Student: What is the target, and where is its site?

Tutor: It is a molybdate transport system regulatory protein from Bullifex porci, possibly just one domain. The site spans a helical face and neighbouring loops.

Student: Here are the sequences.

Target: MRLSVKLTIENEKAFFGPGTYTLLKYVEEKGSLLTAAESMGLSYSKARKMIKNYKEQTGHDAIISQAGGIGGGSARITEHAKIFMNKYDILLDRTQELIQKNFKELYEEV

Starting binder: MIKEIEVGVDYEPDIDDPNNIILIDMIEIYFEDGSYIDIDIFRTMRKETGELVSVRIKINYYTEEDDEEFV

Structure prediction before any mutation:
């Protein structure tokens, strides 16, 4: 028996969880929203909606294009998104320890 | 039954060839049960000349449950 938990942050609706976190990580690593979406098996349209939803719920862009002329250039995550992801890591780490401890105490290990 | 159709356009770099750009047309067909189809049309073009290098179409289907899980 094990505990499975998904941590999702919402305002008016859910906008940040493991999926959005992973997408932004891939954008940071790959420099492209399209490549990031492909790495996750998501459609480009779905990935773009996730980014749009982040902005709608936080009031801040998650991704910006580098200045570079025709074609939009490369993509980077914003400072706001970097800080948000770091806080999510800290929150997840702290809550995971507590939740697993309580799960073991309540459901007893033999 | 189709409830709504949304369309969009975007651009992305071609990671395999910096002389190219990828134009993306997006068509989203929403059904009344909350499911939808994404149709993404990728046109890879040479930046300097506008020459069409390739076309790729990707179609995905998502349920409302799928949509919630990808957050």

Tutor: All structures and outcomes here are computed, not measured, with each predicted complex scored at its interface. Every mutant is built on the running best and compared with it.

Student: What does I24V/F70L do?

Tutor: The modelled interface improves, making this the running best. Binder Val24, in strand 2, still rests against target Tyr44, and Leu70, in the helix, keeps phenylalanine's contacts with target Leu42 and Lys46. Binder Asp40 now also touches Tyr44. Smaller hydrophobic side chains may fit more easily, though neither edit is isolated.

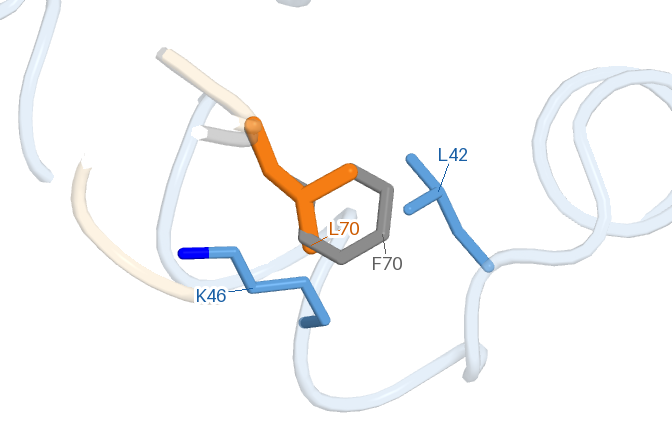
F70L beside target Leu42 and Lys46, with the old side chain gray, the new one orange and target residues blue. Each close-up shows one of several predicted models, with close polar atoms joined by dashes; some don't hold up in repeat predictions, and the text doesn't count them.

Student: And D10N/V71A?

Tutor: The score is about level. In strand 1, binder Asn10 keeps the hydrogen bond to target Tyr44 but loses the salt bridge to Arg48. At the binder's C-terminus, Ala71 gives up packing against target Ala14, Phe15 and Phe16, yet retains backbone bonds to Gly17 and Thr20, which may matter more.

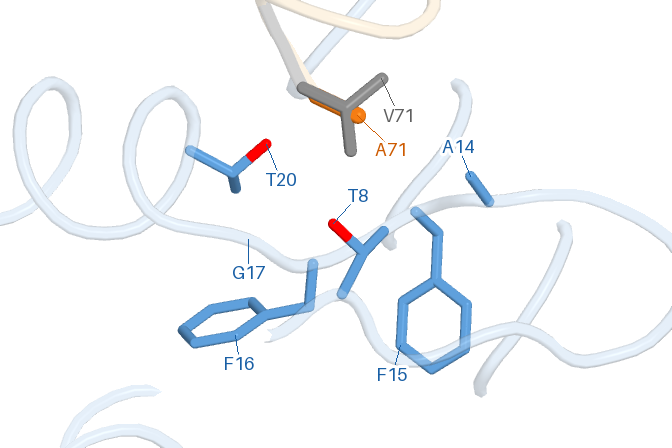
V71A with target Ala14, Phe15, Phe16, Gly17 and Thr20.

Student: What about P13N/V24Y?

Tutor: The modelled interface deteriorates sharply. Binder loop residue 13 only grazes the target either way. Tyr24 reaches target Leu34 as well as Tyr44, while binder Glu12 loses its packing on both and its hydrogen bond to Tyr44. The bulky ring probably crowds it out.

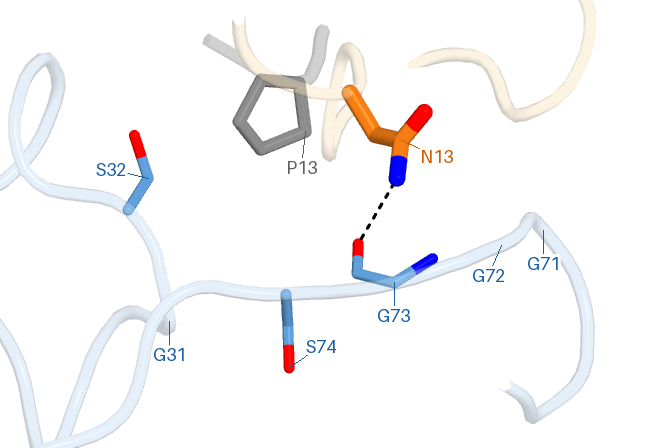
P13N near target Ser32 and Gly71 to Ser74.

Student: Y11L/Y62H?

Tutor: Predicted affinity hardly moves. Binder Leu11, in strand 1, keeps target Gly71 but loses Ile70. In strand 4, His62 gives up tyrosine's hydrogen bond to the target Ser43 backbone and its packing against Lys46. New contacts elsewhere, such as binder Leu70 with target Met50, may compensate.

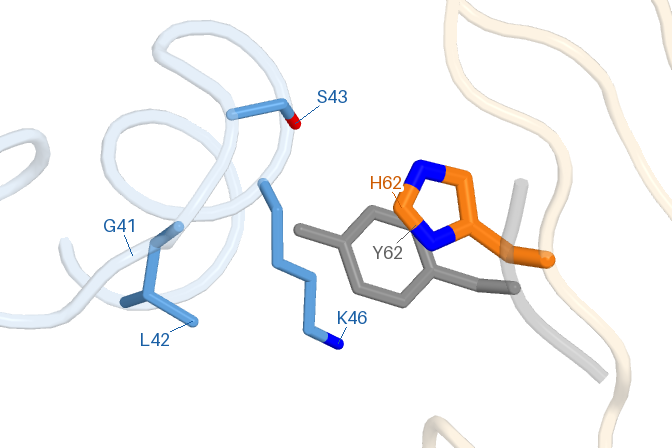
Y62H with target Ser43 and Lys46.

Student: How does M26S/V71A fare?

Tutor: It is inferior by the score. In strand 2, binder Ser26 trades methionine's packing against target Tyr44 and Ser45 for a hydrogen bond to Ser45. Ala71 behaves as it did when tolerated earlier, so losing methionine's long hydrophobic side chain is the likelier cause.

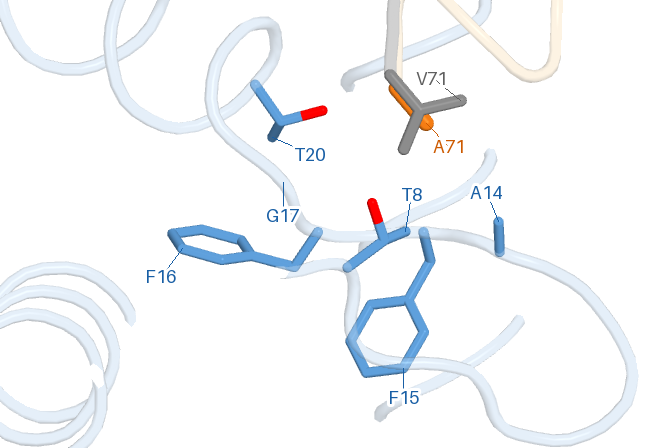
V71A beside target Ala14 to Gly17 and Thr20.

Student: And E69Q/V71L?

Tutor: The modelled interface is essentially unchanged. Binder helix residue 69 bonds to target Lys6 through its backbone, which glutamine preserves. Leu71 keeps the terminal backbone bonds and exchanges target Phe16 for Thr8, so extra bulk brings no evident gain.

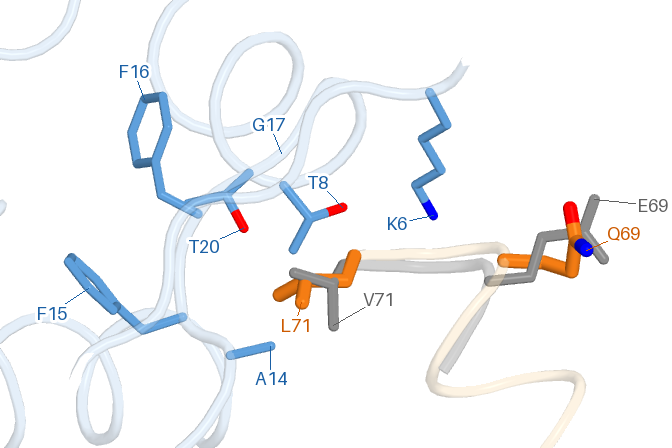
E69Q/V71L with target Lys6, Thr8, Ala14, Phe15 and Phe16.

Student: What happens with D10M/P13Q?

Tutor: It scores much the same. Binder Met10 lies against target Tyr44 and Arg48 without aspartate's hydrogen bond or salt bridge. Gln13 adds a hydrogen bond to the target Gly73 backbone, while binder Glu12 loses those to target Ser32 and Leu34. Gains and losses may cancel.

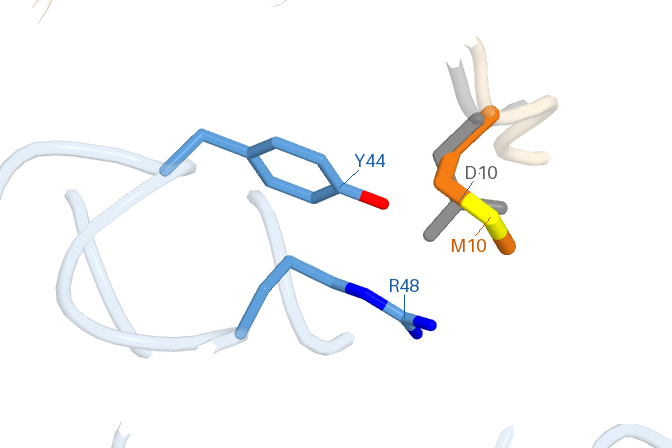
D10M with target Tyr44 and Arg48.

Student: D40Y/E69N?

Tutor: Predicted affinity is lower. In strand 3, binder Asp40 hydrogen-bonds to target Ser45 and the backbone of Tyr44 and Ser45, as suits a carboxylate near a helix's start. Tyr40 offers only packing. Asn69 also loses the backbone bond to target Lys6, so either edit could contribute.

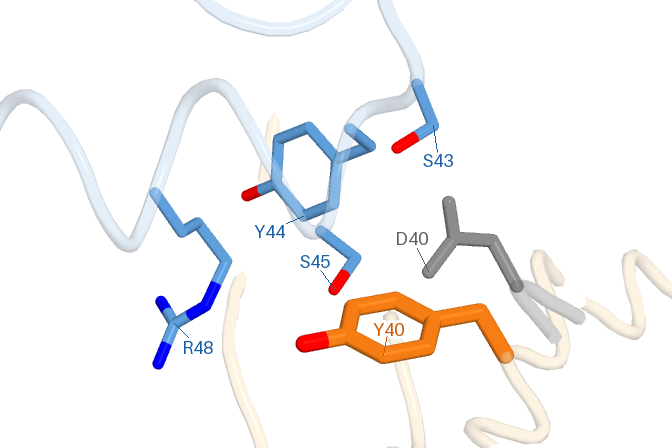
D40Y with target Tyr44, Ser45 and Arg48.

Student: What about D40I/N60R?

Tutor: The modelled interface deteriorates. Binder Ile40 touches target Tyr44 and Ser45, but its side chain cannot hydrogen-bond. Arg60, in strand 4, rests against target Ser43 as asparagine did. Both replacements of Asp40 remove its hydrogen bonds, suggesting that packing is a poor substitute.

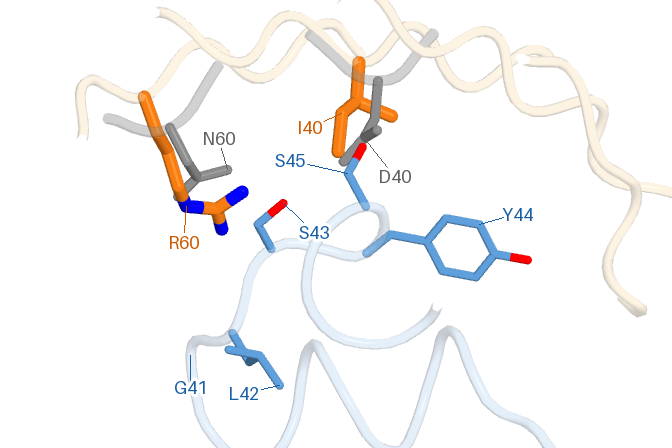
D40I/N60R with target Ser43, Tyr44 and Ser45.

Student: And I15L/V71A?

Tutor: The score shows no real difference. Binder loop residue Leu15 keeps isoleucine's contact with target Thr35 and adds Ser32. Ala71 again sheds packing but stays anchored by its backbone.

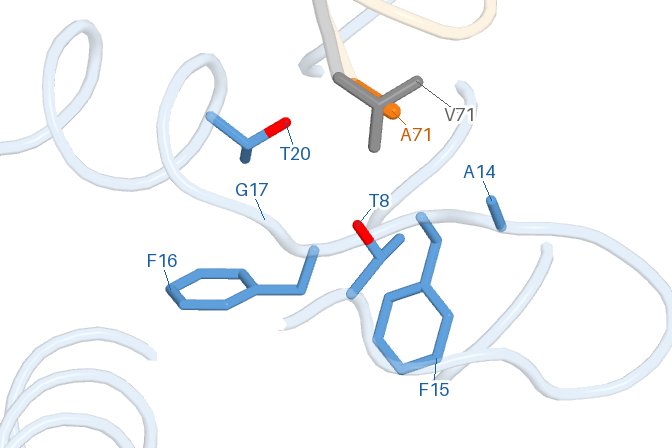
V71A near target Ala14, Phe15, Phe16 and Thr20.

Student: I15L/D25H?

Tutor: Predicted affinity holds steady. This time binder Leu15 touches target Ser32 instead of Thr35, suggesting a loose fit. Binder residue 25, in strand 2, has no lasting target contact as aspartate or histidine.

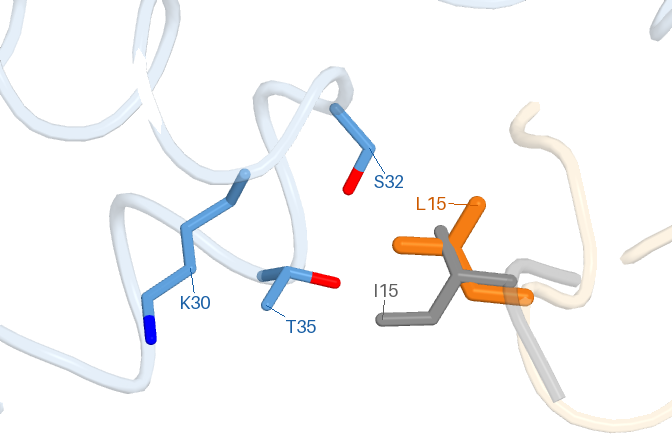
I15L with target Ser32 and Thr35.

Student: How does I21T/E28D do?

Tutor: It is on a par with the running best. In strand 2, binder Thr21 loses target Ile70 but hydrogen-bonds to the Gly71 backbone. The shorter Asp28 keeps the salt bridge to target Lys49 and swaps packing for a hydrogen bond to Ser45. Either acid seems adequate.

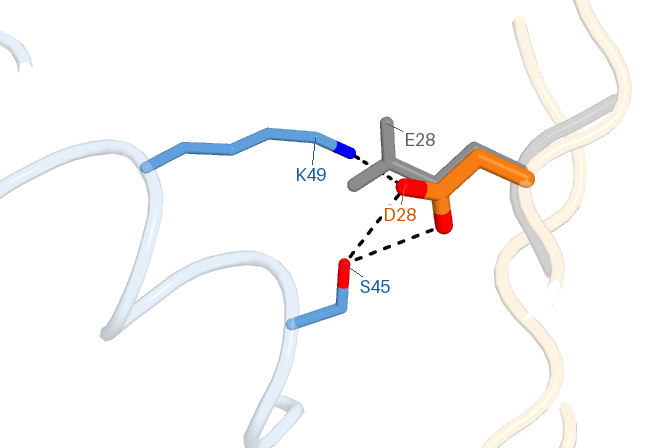
E28D with target Ser45 and Lys49.

Student: And D38M/Y62L?

Tutor: This mutant is inferior by the score. In strand 3, binder Met38 touches target Ser45 and Lys46 but forfeits aspartate's hydrogen bond to Ser43 and salt bridge to Lys49. Leu62 loses its bond to the Ser43 backbone too. Since His62 was tolerated without that bond, Asp38 may be the greater loss.

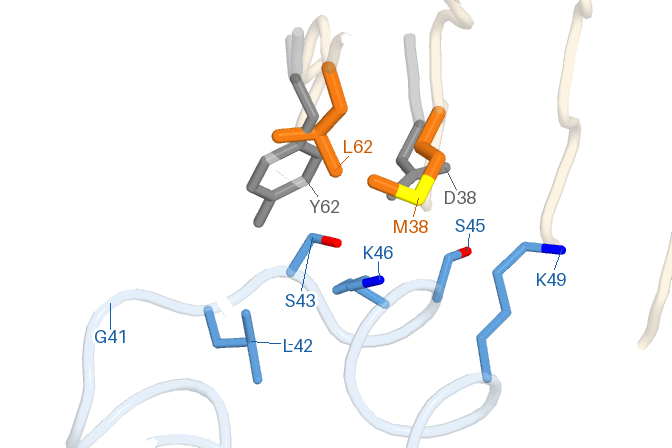
D38M/Y62L with target Ser43, Ser45, Lys46 and Lys49.

Student: What does I21V/N60A do?

Tutor: Predicted affinity is higher, and this becomes the running best. Binder Val21 keeps target Gly71 but loses Ile70, and Ala60 scarcely reaches Ser43. Meanwhile binder Asp38 gains a hydrogen bond to the target Lys46 backbone, and binder Lys58 settles against Ser43. Trimming may let these neighbours approach, though the edits cannot be separated.

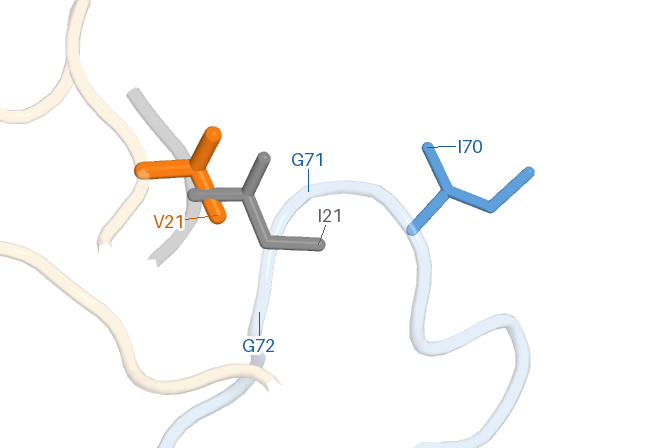
I21V with target Ile70, Gly71 and Gly72.

Student: F42I/M45L?

Tutor: The modelled interface neither improves nor deteriorates. In strand 3, binder Ile42 keeps phenylalanine's contact with target Leu34 but loses Tyr44, so the ring appears dispensable. Binder residue 45 makes no persistent target contact before or after.

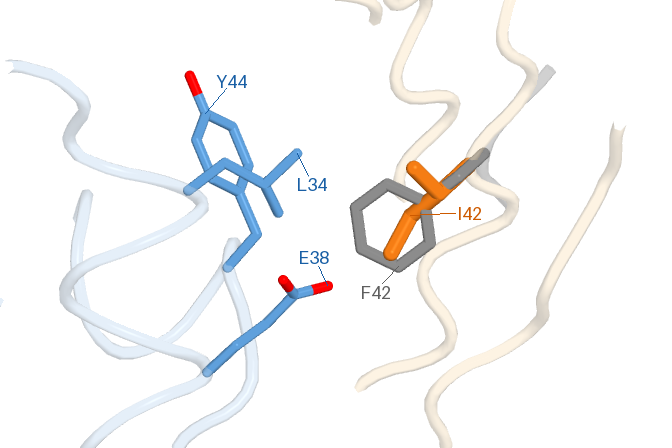
F42I with target Leu34, Glu38 and Tyr44.

Student: What about D38E/V71G?

Tutor: Predicted affinity is far lower. Binder Glu38 keeps aspartate's hydrogen bonds and salt bridge, though its packing shifts from target Ser43 to Lys46. Binder Gly71 loses all side-chain packing and the backbone-to-backbone bonds with target Gly19 and Thr20. Glycine may leave the terminus too flexible, but the longer acid could also contribute.

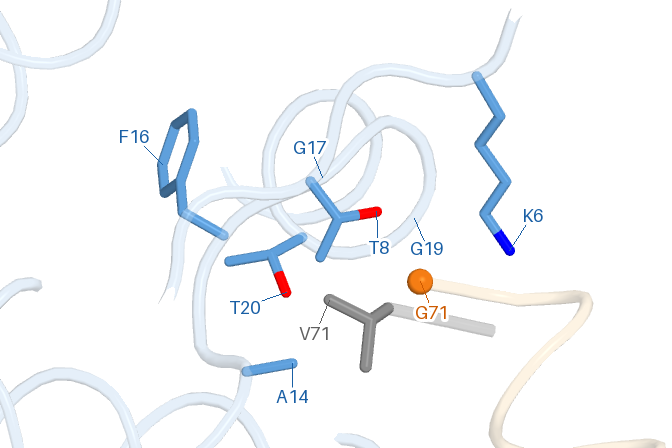
V71G with target Ala14, Phe16, Gly17, Gly19 and Thr20.

Student: And D10N/V71A on this running best?

Tutor: Again the score barely shifts. Binder Asn10 keeps its hydrogen bond to target Tyr44 without the Arg48 salt bridge. Ala71 touches target Ala14 and holds the backbone bond to Thr20 that glycine lost.

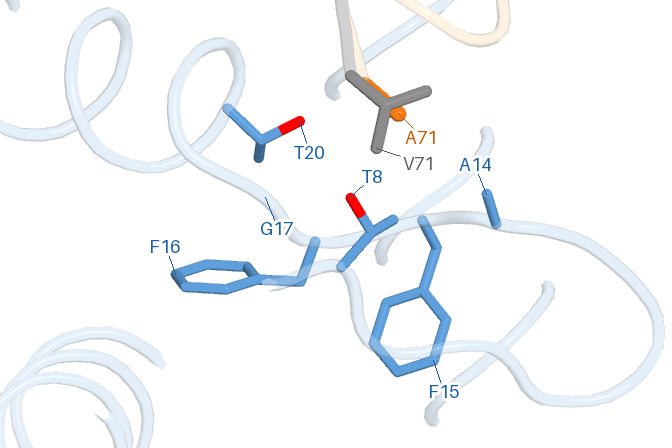
V71A with target Ala14, Gly17 and Thr20.

Student: F42M/V71A?

Tutor: Predicted affinity stays similar. Binder Met42, like isoleucine, keeps target Leu34 and loses Tyr44, while Ala71 retains its backbone bonds to target Gly17 and Thr20. Both positions seem to accept several hydrophobic side chains.

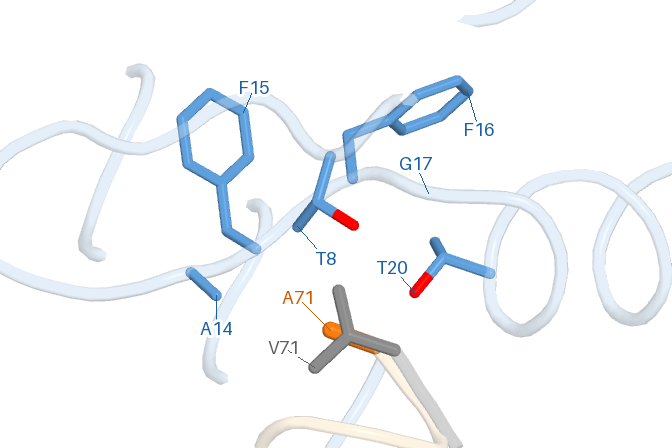
V71A next to target Ala14, Phe15, Gly17 and Thr20.

Student: Which design is best overall?

Tutor: The one carrying I21V/I24V/N60A/F70L. It is far superior to the start by the score, and its interface is confidently predicted.

Final binder: MIKEIEVGVDYEPDIDDPNNVILVDMIEIYFEDGSYIDIDIFRTMRKETGELVSVRIKIAYYTEEDDEELV

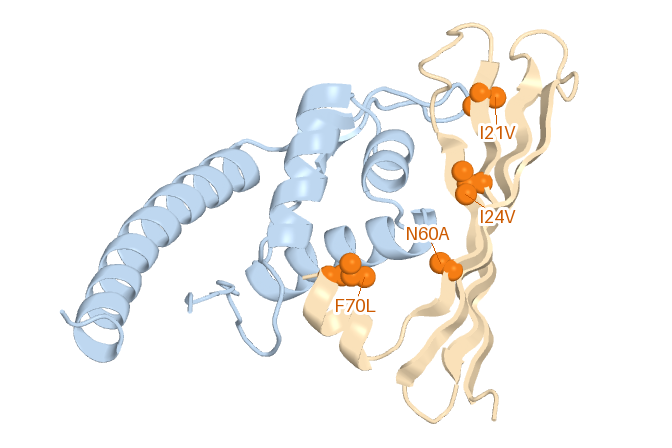
The final complex, with the target pale blue, the binder pale orange and side chains that differ from the start as orange spheres.

Student: So what does this target want from a binder?

Tutor: The predictions favor aspartates at binder positions 38 and 40, bonding to the target stretch from Ser43 to Lys46, with acids at 28 and 38 facing Lys49. Around target Leu34 and Tyr44, they favor the binder's compact Val24, long Met26 and a hydrophobic residue at 42, with room for Glu12 to hydrogen-bond. They also favor the smaller Val21, Ala60 and Leu70 on the binder, and alanine, valine or leucine at 71, its backbone bonded to target Gly17 and Thr20.

Since all edits came in pairs, the cautions are inferences: avoid a bulky ring at binder position 24, serine at 26, replacements that strip the polar bonds from 38 or 40, and glycine at 71, particularly alongside glutamate at 38.